# Designing a minibinder against a DUF3243 family protein

The target is a DUF3243 family protein from *Pontibacillus yanchengensis*, or possibly one domain of it. Its site is a mostly helical surface mixing hydrophobic, polar and charged side chains.

Target sequence: MGEHIKTVQHLLSKWNSDEGATDEELRSLENALLKTKEEVSETLAMRAENPTEWGISDEEIRDKVNEYMSYNGVYLPEPRIQQIVTYLARFRNDEEKLEQELKIEMSD

Starting binder, 86 residues: SRRERVMSRVQRIFVLLVSLLIRIVELVEQGGIDLEEAEELFLEIAETAKNKLMRSITRHEPPETVRFFRRPLDEVEEILRAYRAR

Co-folded model of the target and the binder:
Amino acid sequence: MGEHIKTVQHLLSKWNSDEGATDEELRSLENALLKTKEEVSETLAMRAENPTEWGISDEEIRDKVNEYMSYNGVYLPEPRIQQIVTYLARFRNDEEKLEQELKIEMSD
Amino acid sequence: SRRERVMSRVQRIFVLLVSLLIRIVELVEQGGIDLEEAEELFLEIAETAKNKLMRSITRHEPPETVRFFRRPLDEVEEILRAYRAR
Repeated sequence: MGEHIKTVQHLLSKWNSDEGATDEELRSLENALLKTKEEVSETLAMRAENPTEWGISDEEIRDKVNEYMSYNGVYLPEPRIQQIVTYLARFRNDEEKLEQELKIEMSD
Repeated sequence: SRRERVMSRVQRIFVLLVSLLIRIVELVEQGGIDLEEAEELFLEIAETAKNKLMRSITRHEPPETVRFFRRPLDEVEEILRAYRAR
């Protein structure tokens, strides 16, 4: 999602503020919303046509956390492990970022 | 004419906001996008739809039209509640 989303966020924030939004700004908001919706719909259609592995599963993430604990001799209680898995799931579609965040979370 | 302009634009914006929110939820459920940016947009849209656009529609539309838009807003509130419980 790109520049149209930033325009939507800016104009929604302005419209909700005490400043309010002008008629021209609301027209701009409408156009930006339309473009953003088109972009998201194209992404969803592409994924429906290519039912791909959109990232790693929670089980796979948990395996990565368990491997880290094993290799480094770290023990964490189950509630903490689940908390880390839930947090890392945010990055399931960006394995490189997920690995970076895993190292950060486990270095405490 | 003036009433028609305000209703039409606000109504179009409302439909677009709710439609976009639903699509963002679908992407998030697939685990699929820049979560920080999508999360901020999702919350802004949901709060705008709930607090500003529903009030504007209620002020300018007959009760039947307000009820028509109430169903999508109930969906938005459910999604918000589920998200905030995480």

All structures here are modeled, so every effect on binding is a prediction, not a measurement. Each variant mutates the best binder so far, called the reference, and is compared with it.

## 1. T48→Y

How should T48→Y rank against the reference? Below it, in predicted binding. In the binder's second helix, T48 rests against target L12 and W15 and hydrogen-bonds to N16. Tyrosine touches W15 and N16 but loses L12 and the hydrogen bond, while binder K52 releases W15. The ring is probably too bulky here.

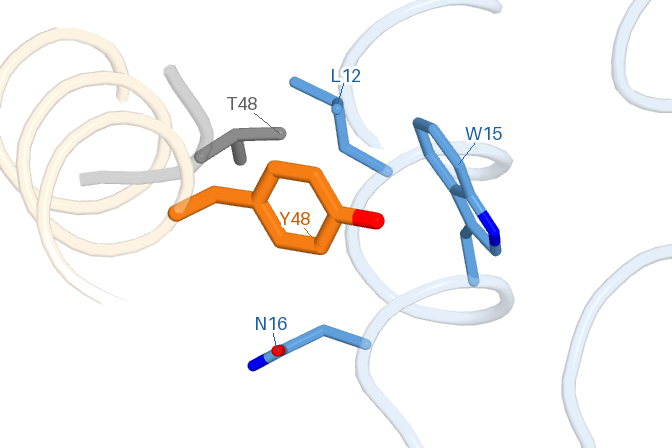
T48→Y beside target L12, W15 and N16, with the old side chain gray, the new one orange and target residues blue. Each close-up shows one of several predicted models, with close polar atoms joined by dashes; the text counts only contacts that most of the models share.

## 2. R9→E + R12→Y + I13→L

What is R9→E + R12→Y + I13→L likely to do to binding? Diminish it greatly, by prediction. In the reference's first helix, R9 touches target L26, R12 pairs with target E30, and I13 nestles among target W15, L26, L29 and E30. The variant has no reliable placement. Removing positive charge near a glutamate may hurt, as may reshaping residue 13, but no mutation is isolated.

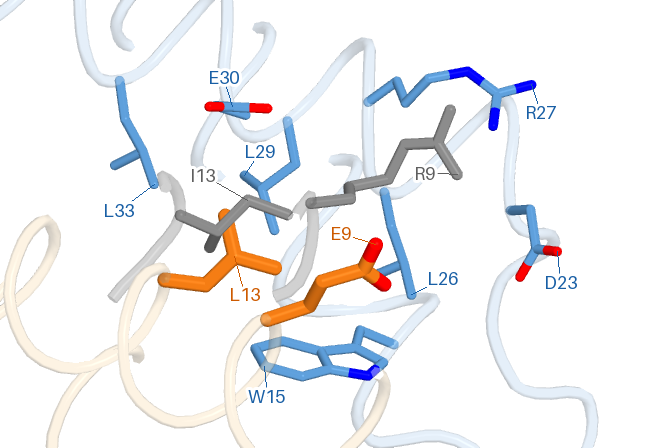
I13→L and R9→E near target W15, L26, R27, L29 and E30.

## 3. A38→Y

Does A38→Y leave binding intact? Yes, and it is predicted to improve it. Alanine in the second helix makes no lasting contact, whereas tyrosine reaches target M1 and I5. Covering these hydrophobic side chains plausibly explains the gain, and binder F14 also meets target W15. This variant becomes the reference.

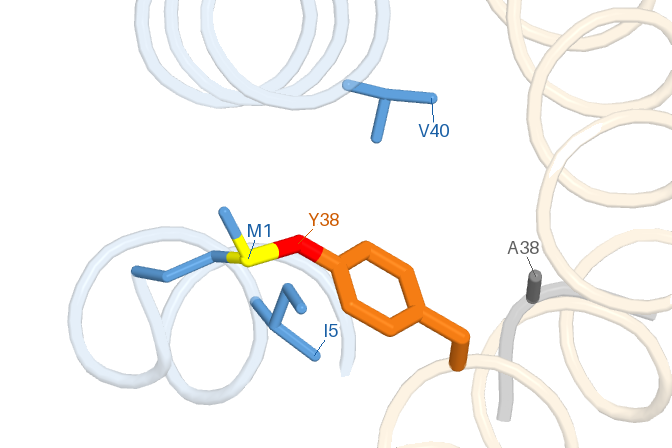
A38→Y with target M1, I5 and V40.

## 4. I13→E + R23→I + E26→F

In what direction, if any, would I13→E + R23→I + E26→F move binding? Sharply downward, in the prediction. Along the first helix, I13 loses its hydrophobic side chain, as R23 and E26 are replaced where they lay against target L44. No dependable complex emerges. A carboxylate among target W15, L26 and L29, close to E30, is a plausible but unproven cause.

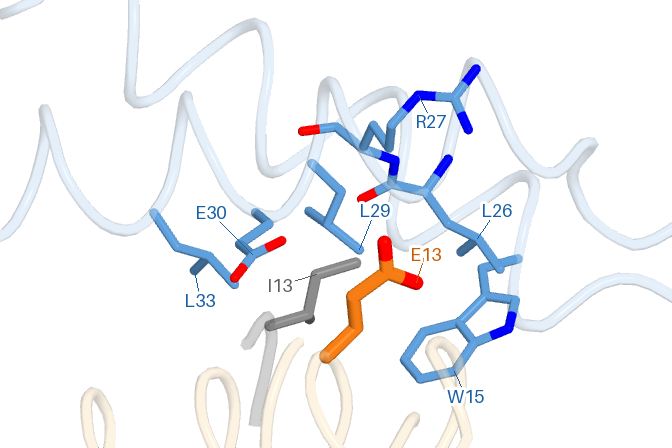
I13→E among target W15, L26, L29, E30 and L33.

## 5. L20→E

What would you predict for complex formation with L20→E? It is predicted to be strongly disfavored. L20, midway along the first helix, lies against target T36 and K37, and with glutamate the binder cannot be placed reliably. Despite the nearby lysine, burying a charge here probably costs more than a salt bridge could repay.

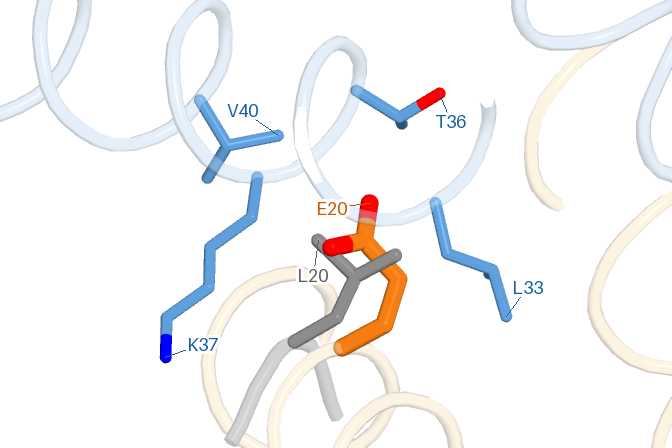
L20→E with target L33, T36, K37 and V40.

## 6. E26→F

Where should E26→F rank against the reference? About level in predicted binding, so it is not kept. Both side chains lean on target L44, and the ring finds no new partner. This tolerance points to I13→E or R23→I as the likelier trouble in variant 4.

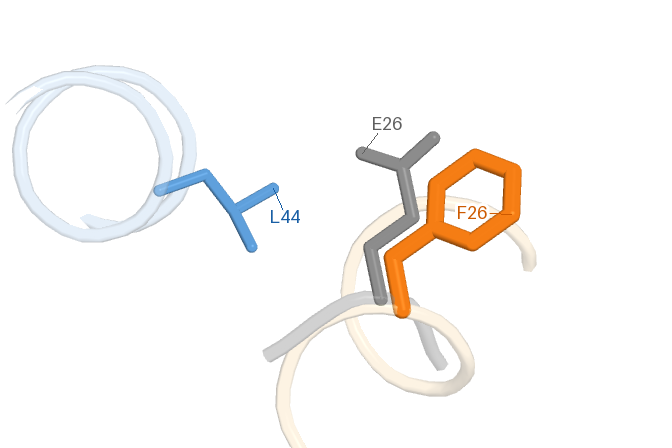
E26→F beside target L44.

## 7. E37→L

What is E37→L likely to do to binding? Next to nothing is predicted. Neither glutamate nor leucine holds a contact with the target from this second-helix position, so the added hydrophobic surface goes unused. The reference stays.

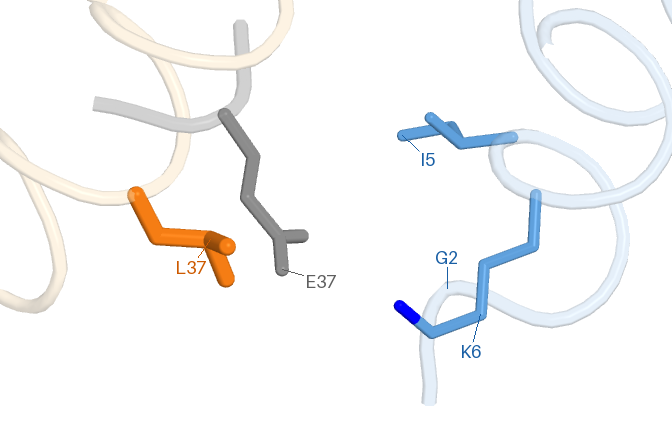
E37→L near target G2, I5 and K6.

## 8. L17→A + R23→E + Y38→A

Does L17→A + R23→E + Y38→A leave binding intact? Yes, it is predicted to be essentially untouched. In the first helix, A17 gives up target L12 and L33, while in the second, A38 only grazes M1. E23, however, forms a salt bridge with target K37 and a hydrogen bond to S41. Gains and losses may cancel, and nothing is kept.

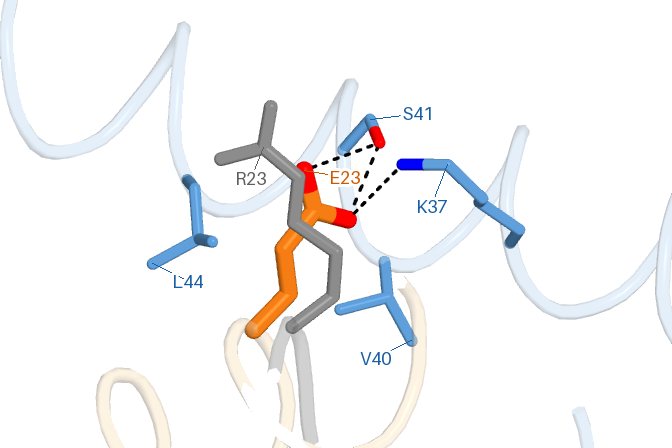
R23→E with target K37, V40, S41 and L44.

## 9. Q30→E

Which way, if any, would Q30→E move binding? Predicted binding stays put, as does the reference. Near the first helix's end, Q30 hydrogen-bonds to target R47 and, through its backbone, to R92. Glutamate loses both bonds and only brushes target L44 and N93. A nearby arginine does not guarantee a salt bridge, and these bonds appear dispensable.

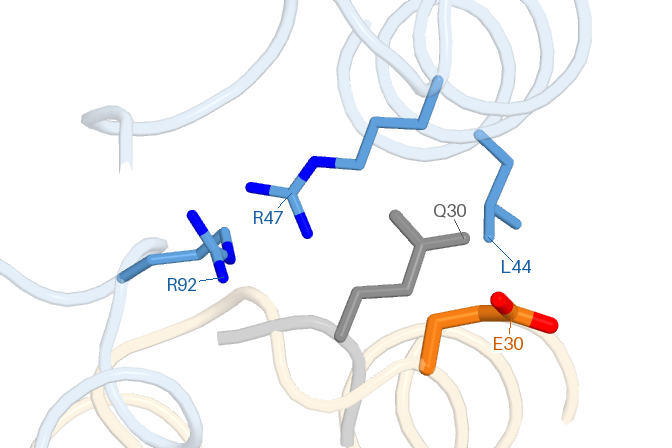
Q30→E near target L44, R47 and R92.

## 10. R12→M + L41→F + R55→L

What would you predict for complex formation with R12→M + L41→F + R55→L? It is predicted to be largely unaffected, although the binder shifts. M12 loses the salt bridge to target E30 but reaches E78, P79 and Q82. In the second helix, F41 adds target I5 and V8 to the contact with Q9, while L55 has no steady partner. New packing may offset the lost charge pair. The reference stands.

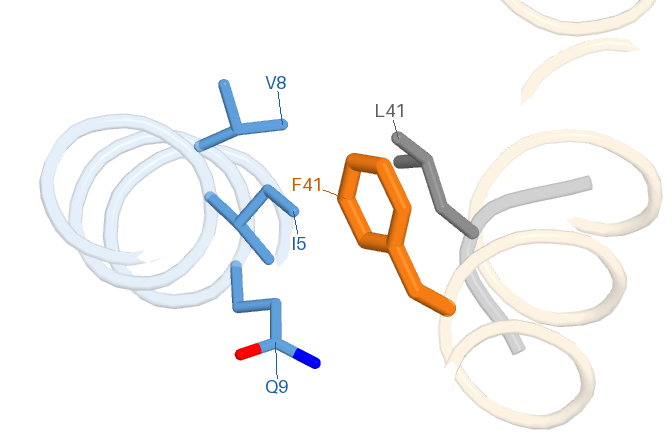
L41→F with target I5, V8 and Q9, the old binder superimposed on the new pose.

## 11. R9→T + R23→E

How should R9→T + R23→E rank against the reference? Level with it in predicted binding, so neither mutation is kept. T9 still touches target L26, shedding both a salt bridge to E30 and an unfavorable approach to R27. E23 again bonds to target K37 and S41. One salt bridge may simply replace another.

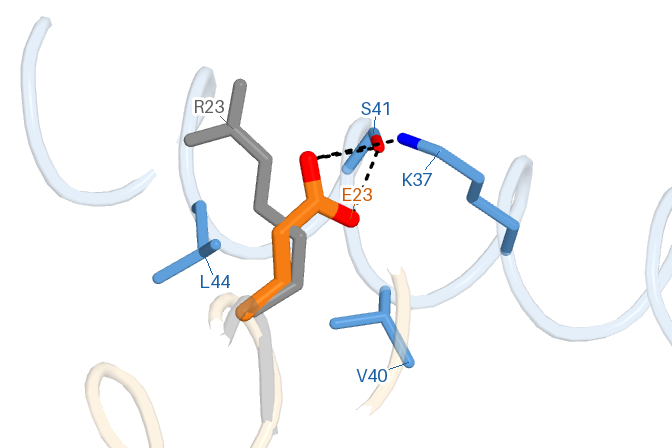
R23→E beside target K37, V40, S41 and L44.

## 12. R23→E + E44→Q + R86→I

What is R23→E + E44→Q + R86→I likely to do to binding? Enhance it, by prediction. E23 engages target K37 and S41. In the second helix, Q44 retains glutamate's contact with target L12 and adds hydrogen bonds to S13 and the backbone of Q9, the latter needing a donor that glutamate lacks. At the binder's tail, I86 gives up target Y87 but removes a positive charge near R90. Any of these may contribute, and all three enter the reference.

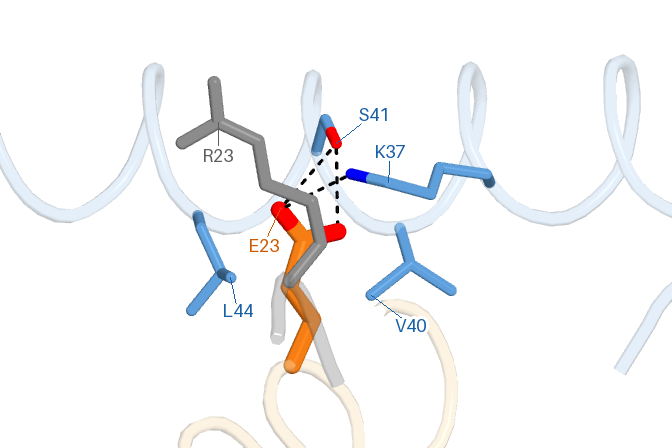
R23→E against target K37, V40, S41 and L44.

## 13. K52→S

Does K52→S leave binding intact? Yes, with little predicted change. In the second helix, K52 lies against target W15 and hydrogen-bonds to its backbone, whereas the short serine hardly reaches it. Binder E47 and N51 pick up target N16, perhaps compensating. The reference keeps lysine.

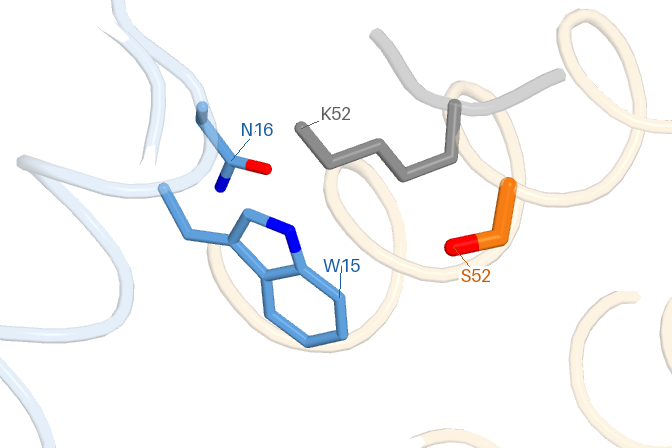
K52→S near target W15 and N16.

## 14. V10→I + T48→I

In what direction, if any, would V10→I + T48→I move binding? In neither, by prediction, so the reference stays. In the first helix, I10 touches target W15 as valine does. I48 keeps target W15 and N16 but loses L12 and the hydrogen bond to N16, which binder N51 now supplies. Isoleucine shares threonine's branched shape, which may explain why it fits better than tyrosine.

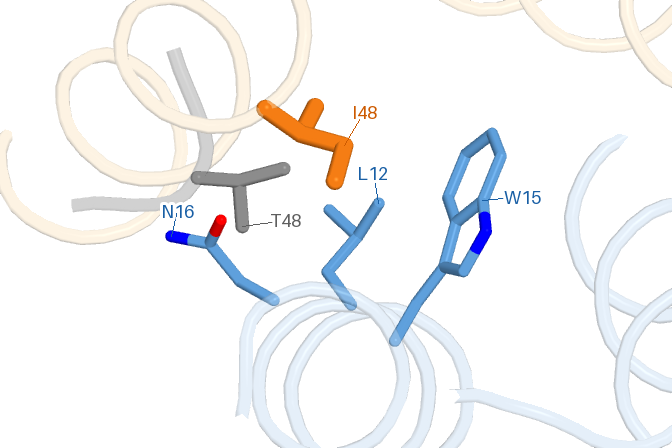
V10→I's companion mutation T48→I, with target L12, W15 and N16.

## 15. E37→L + Y38→A

What would you predict for complex formation with E37→L + Y38→A? It is predicted to be favored, and both mutations are kept. Alanine surrenders tyrosine's contacts with target M1 and I5, but L37 now reaches I5, and binder L41 gains target Q9. Leucine made no lasting contact beside Y38 in variant 7, so removing the ring may let it settle in, although the reference has also changed since then.

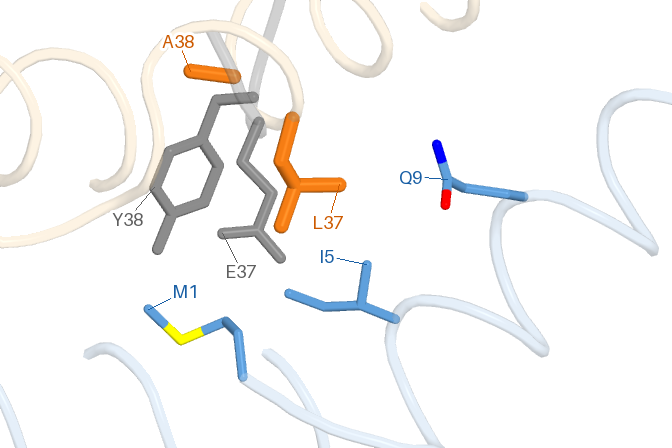
E37→L + Y38→A with target M1, I5 and Q9, the old binder superimposed on the new pose.

## 16. I33→M + T48→A + T65→V

Where should I33→M + T48→A + T65→V rank against the reference? Below it, in predicted binding. M33, in a loop, preserves the contact with target M1, and third-helix position 65 remains without a partner. A48 touches target W15 but loses L12 and bonds to N16 only through its backbone, making it the likeliest cause.

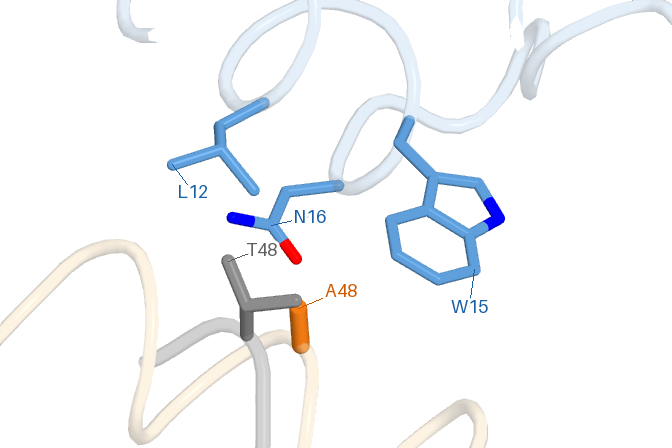
T48→A with target L12, W15 and N16.

## 17. V10→I + T48→A

What is V10→I + T48→A likely to do to binding? Diminish it, by prediction. I10 still meets target W15, A48 again loses L12, and binder L41 comes off target I5 and Q9. Since variant 14 also carries I10 and holds level, the small alanine is the probable weakness.

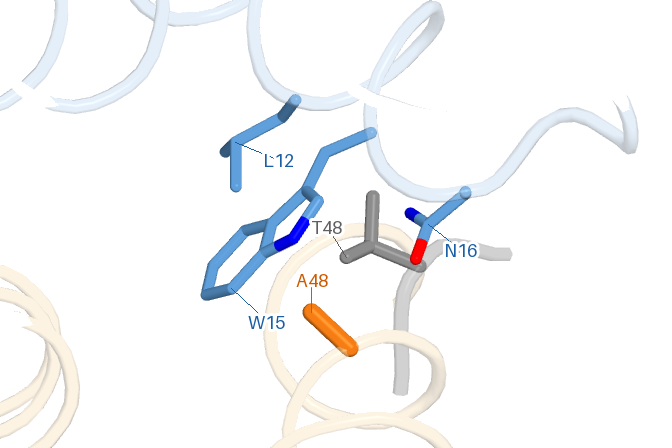
T48→A beside target L12, W15 and N16.

## 18. I24→L + T48→A

Does I24→L + T48→A leave binding intact? No, it is predicted to impair it. First-helix residue 24 only skims target V40 in either form. A48 shows the same reduced packing, and binder K52 loses its hydrogen bond to the backbone of target W15. Suspicion again falls on position 48.

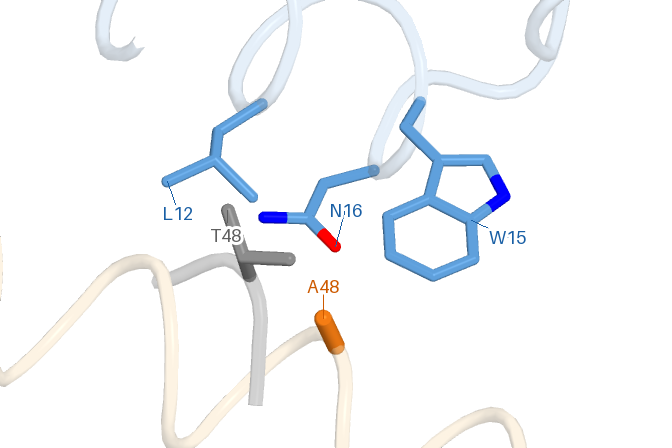
T48→A near target L12, W15 and N16.

## 19. T48→A

Which way, if any, would T48→A move binding? Downward, in the prediction. Alanine gives up threonine's packing against target L12 and N16 and has no hydroxyl to offer, though binder Q44 and E47 gain contacts nearby. This mutation alone suffices for a loss, so it could account for the previous three results. Alanine seems to underfill the space.

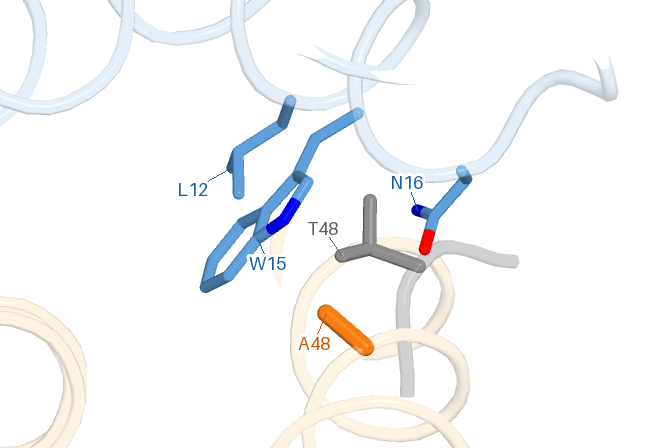
T48→A facing target L12, W15 and N16.

## What this target wants

The best design overall is variant 15, with a confidently modeled interface and far better predicted binding than the start. It carries R23→E + E37→L + E44→Q + R86→I, with position 38 back at alanine.

Final binder: SRRERVMSRVQRIFVLLVSLLIEIVELVEQGGIDLELAEELFLQIAETAKNKLMRSITRHEPPETVRFFRRPLDEVEEILRAYRAI

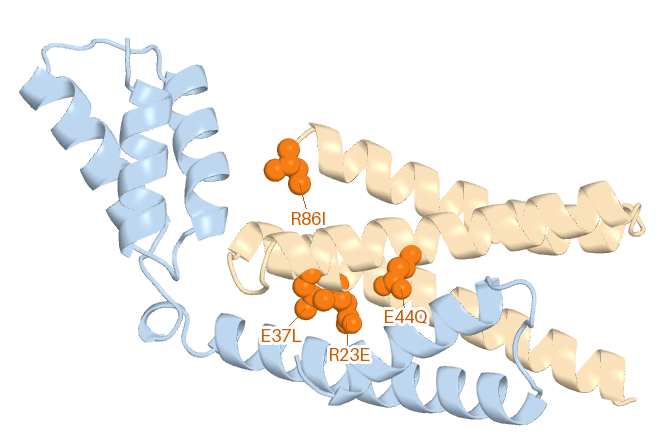
The final complex, with the target pale blue, the binder pale orange and side chains that differ from the start as orange spheres.

The predictions favor a hydrophobic stripe along the binder's first helix: I13 against target W15, L26 and L29, L16 and L17 against L33, and L20 against T36. Complementary charges flank it, with binder R9 and R12 facing target E30, and binder E23 facing K37, although E23 accompanies a gain only together with Q44 and I86.

On the second helix, they favor one hydrophobic side chain reaching target I5 from position 37 or 38, glutamine at 44 bonding to target Q9, and a medium, branched residue such as threonine at 48 beside target W15 and N16. Positions 26, 30 and 52 tolerate the substitutions tried.

The predictions disfavor glutamate at 20 and either alanine or tyrosine at 48. Changing I13 also looks risky, though that evidence comes only from combined mutations.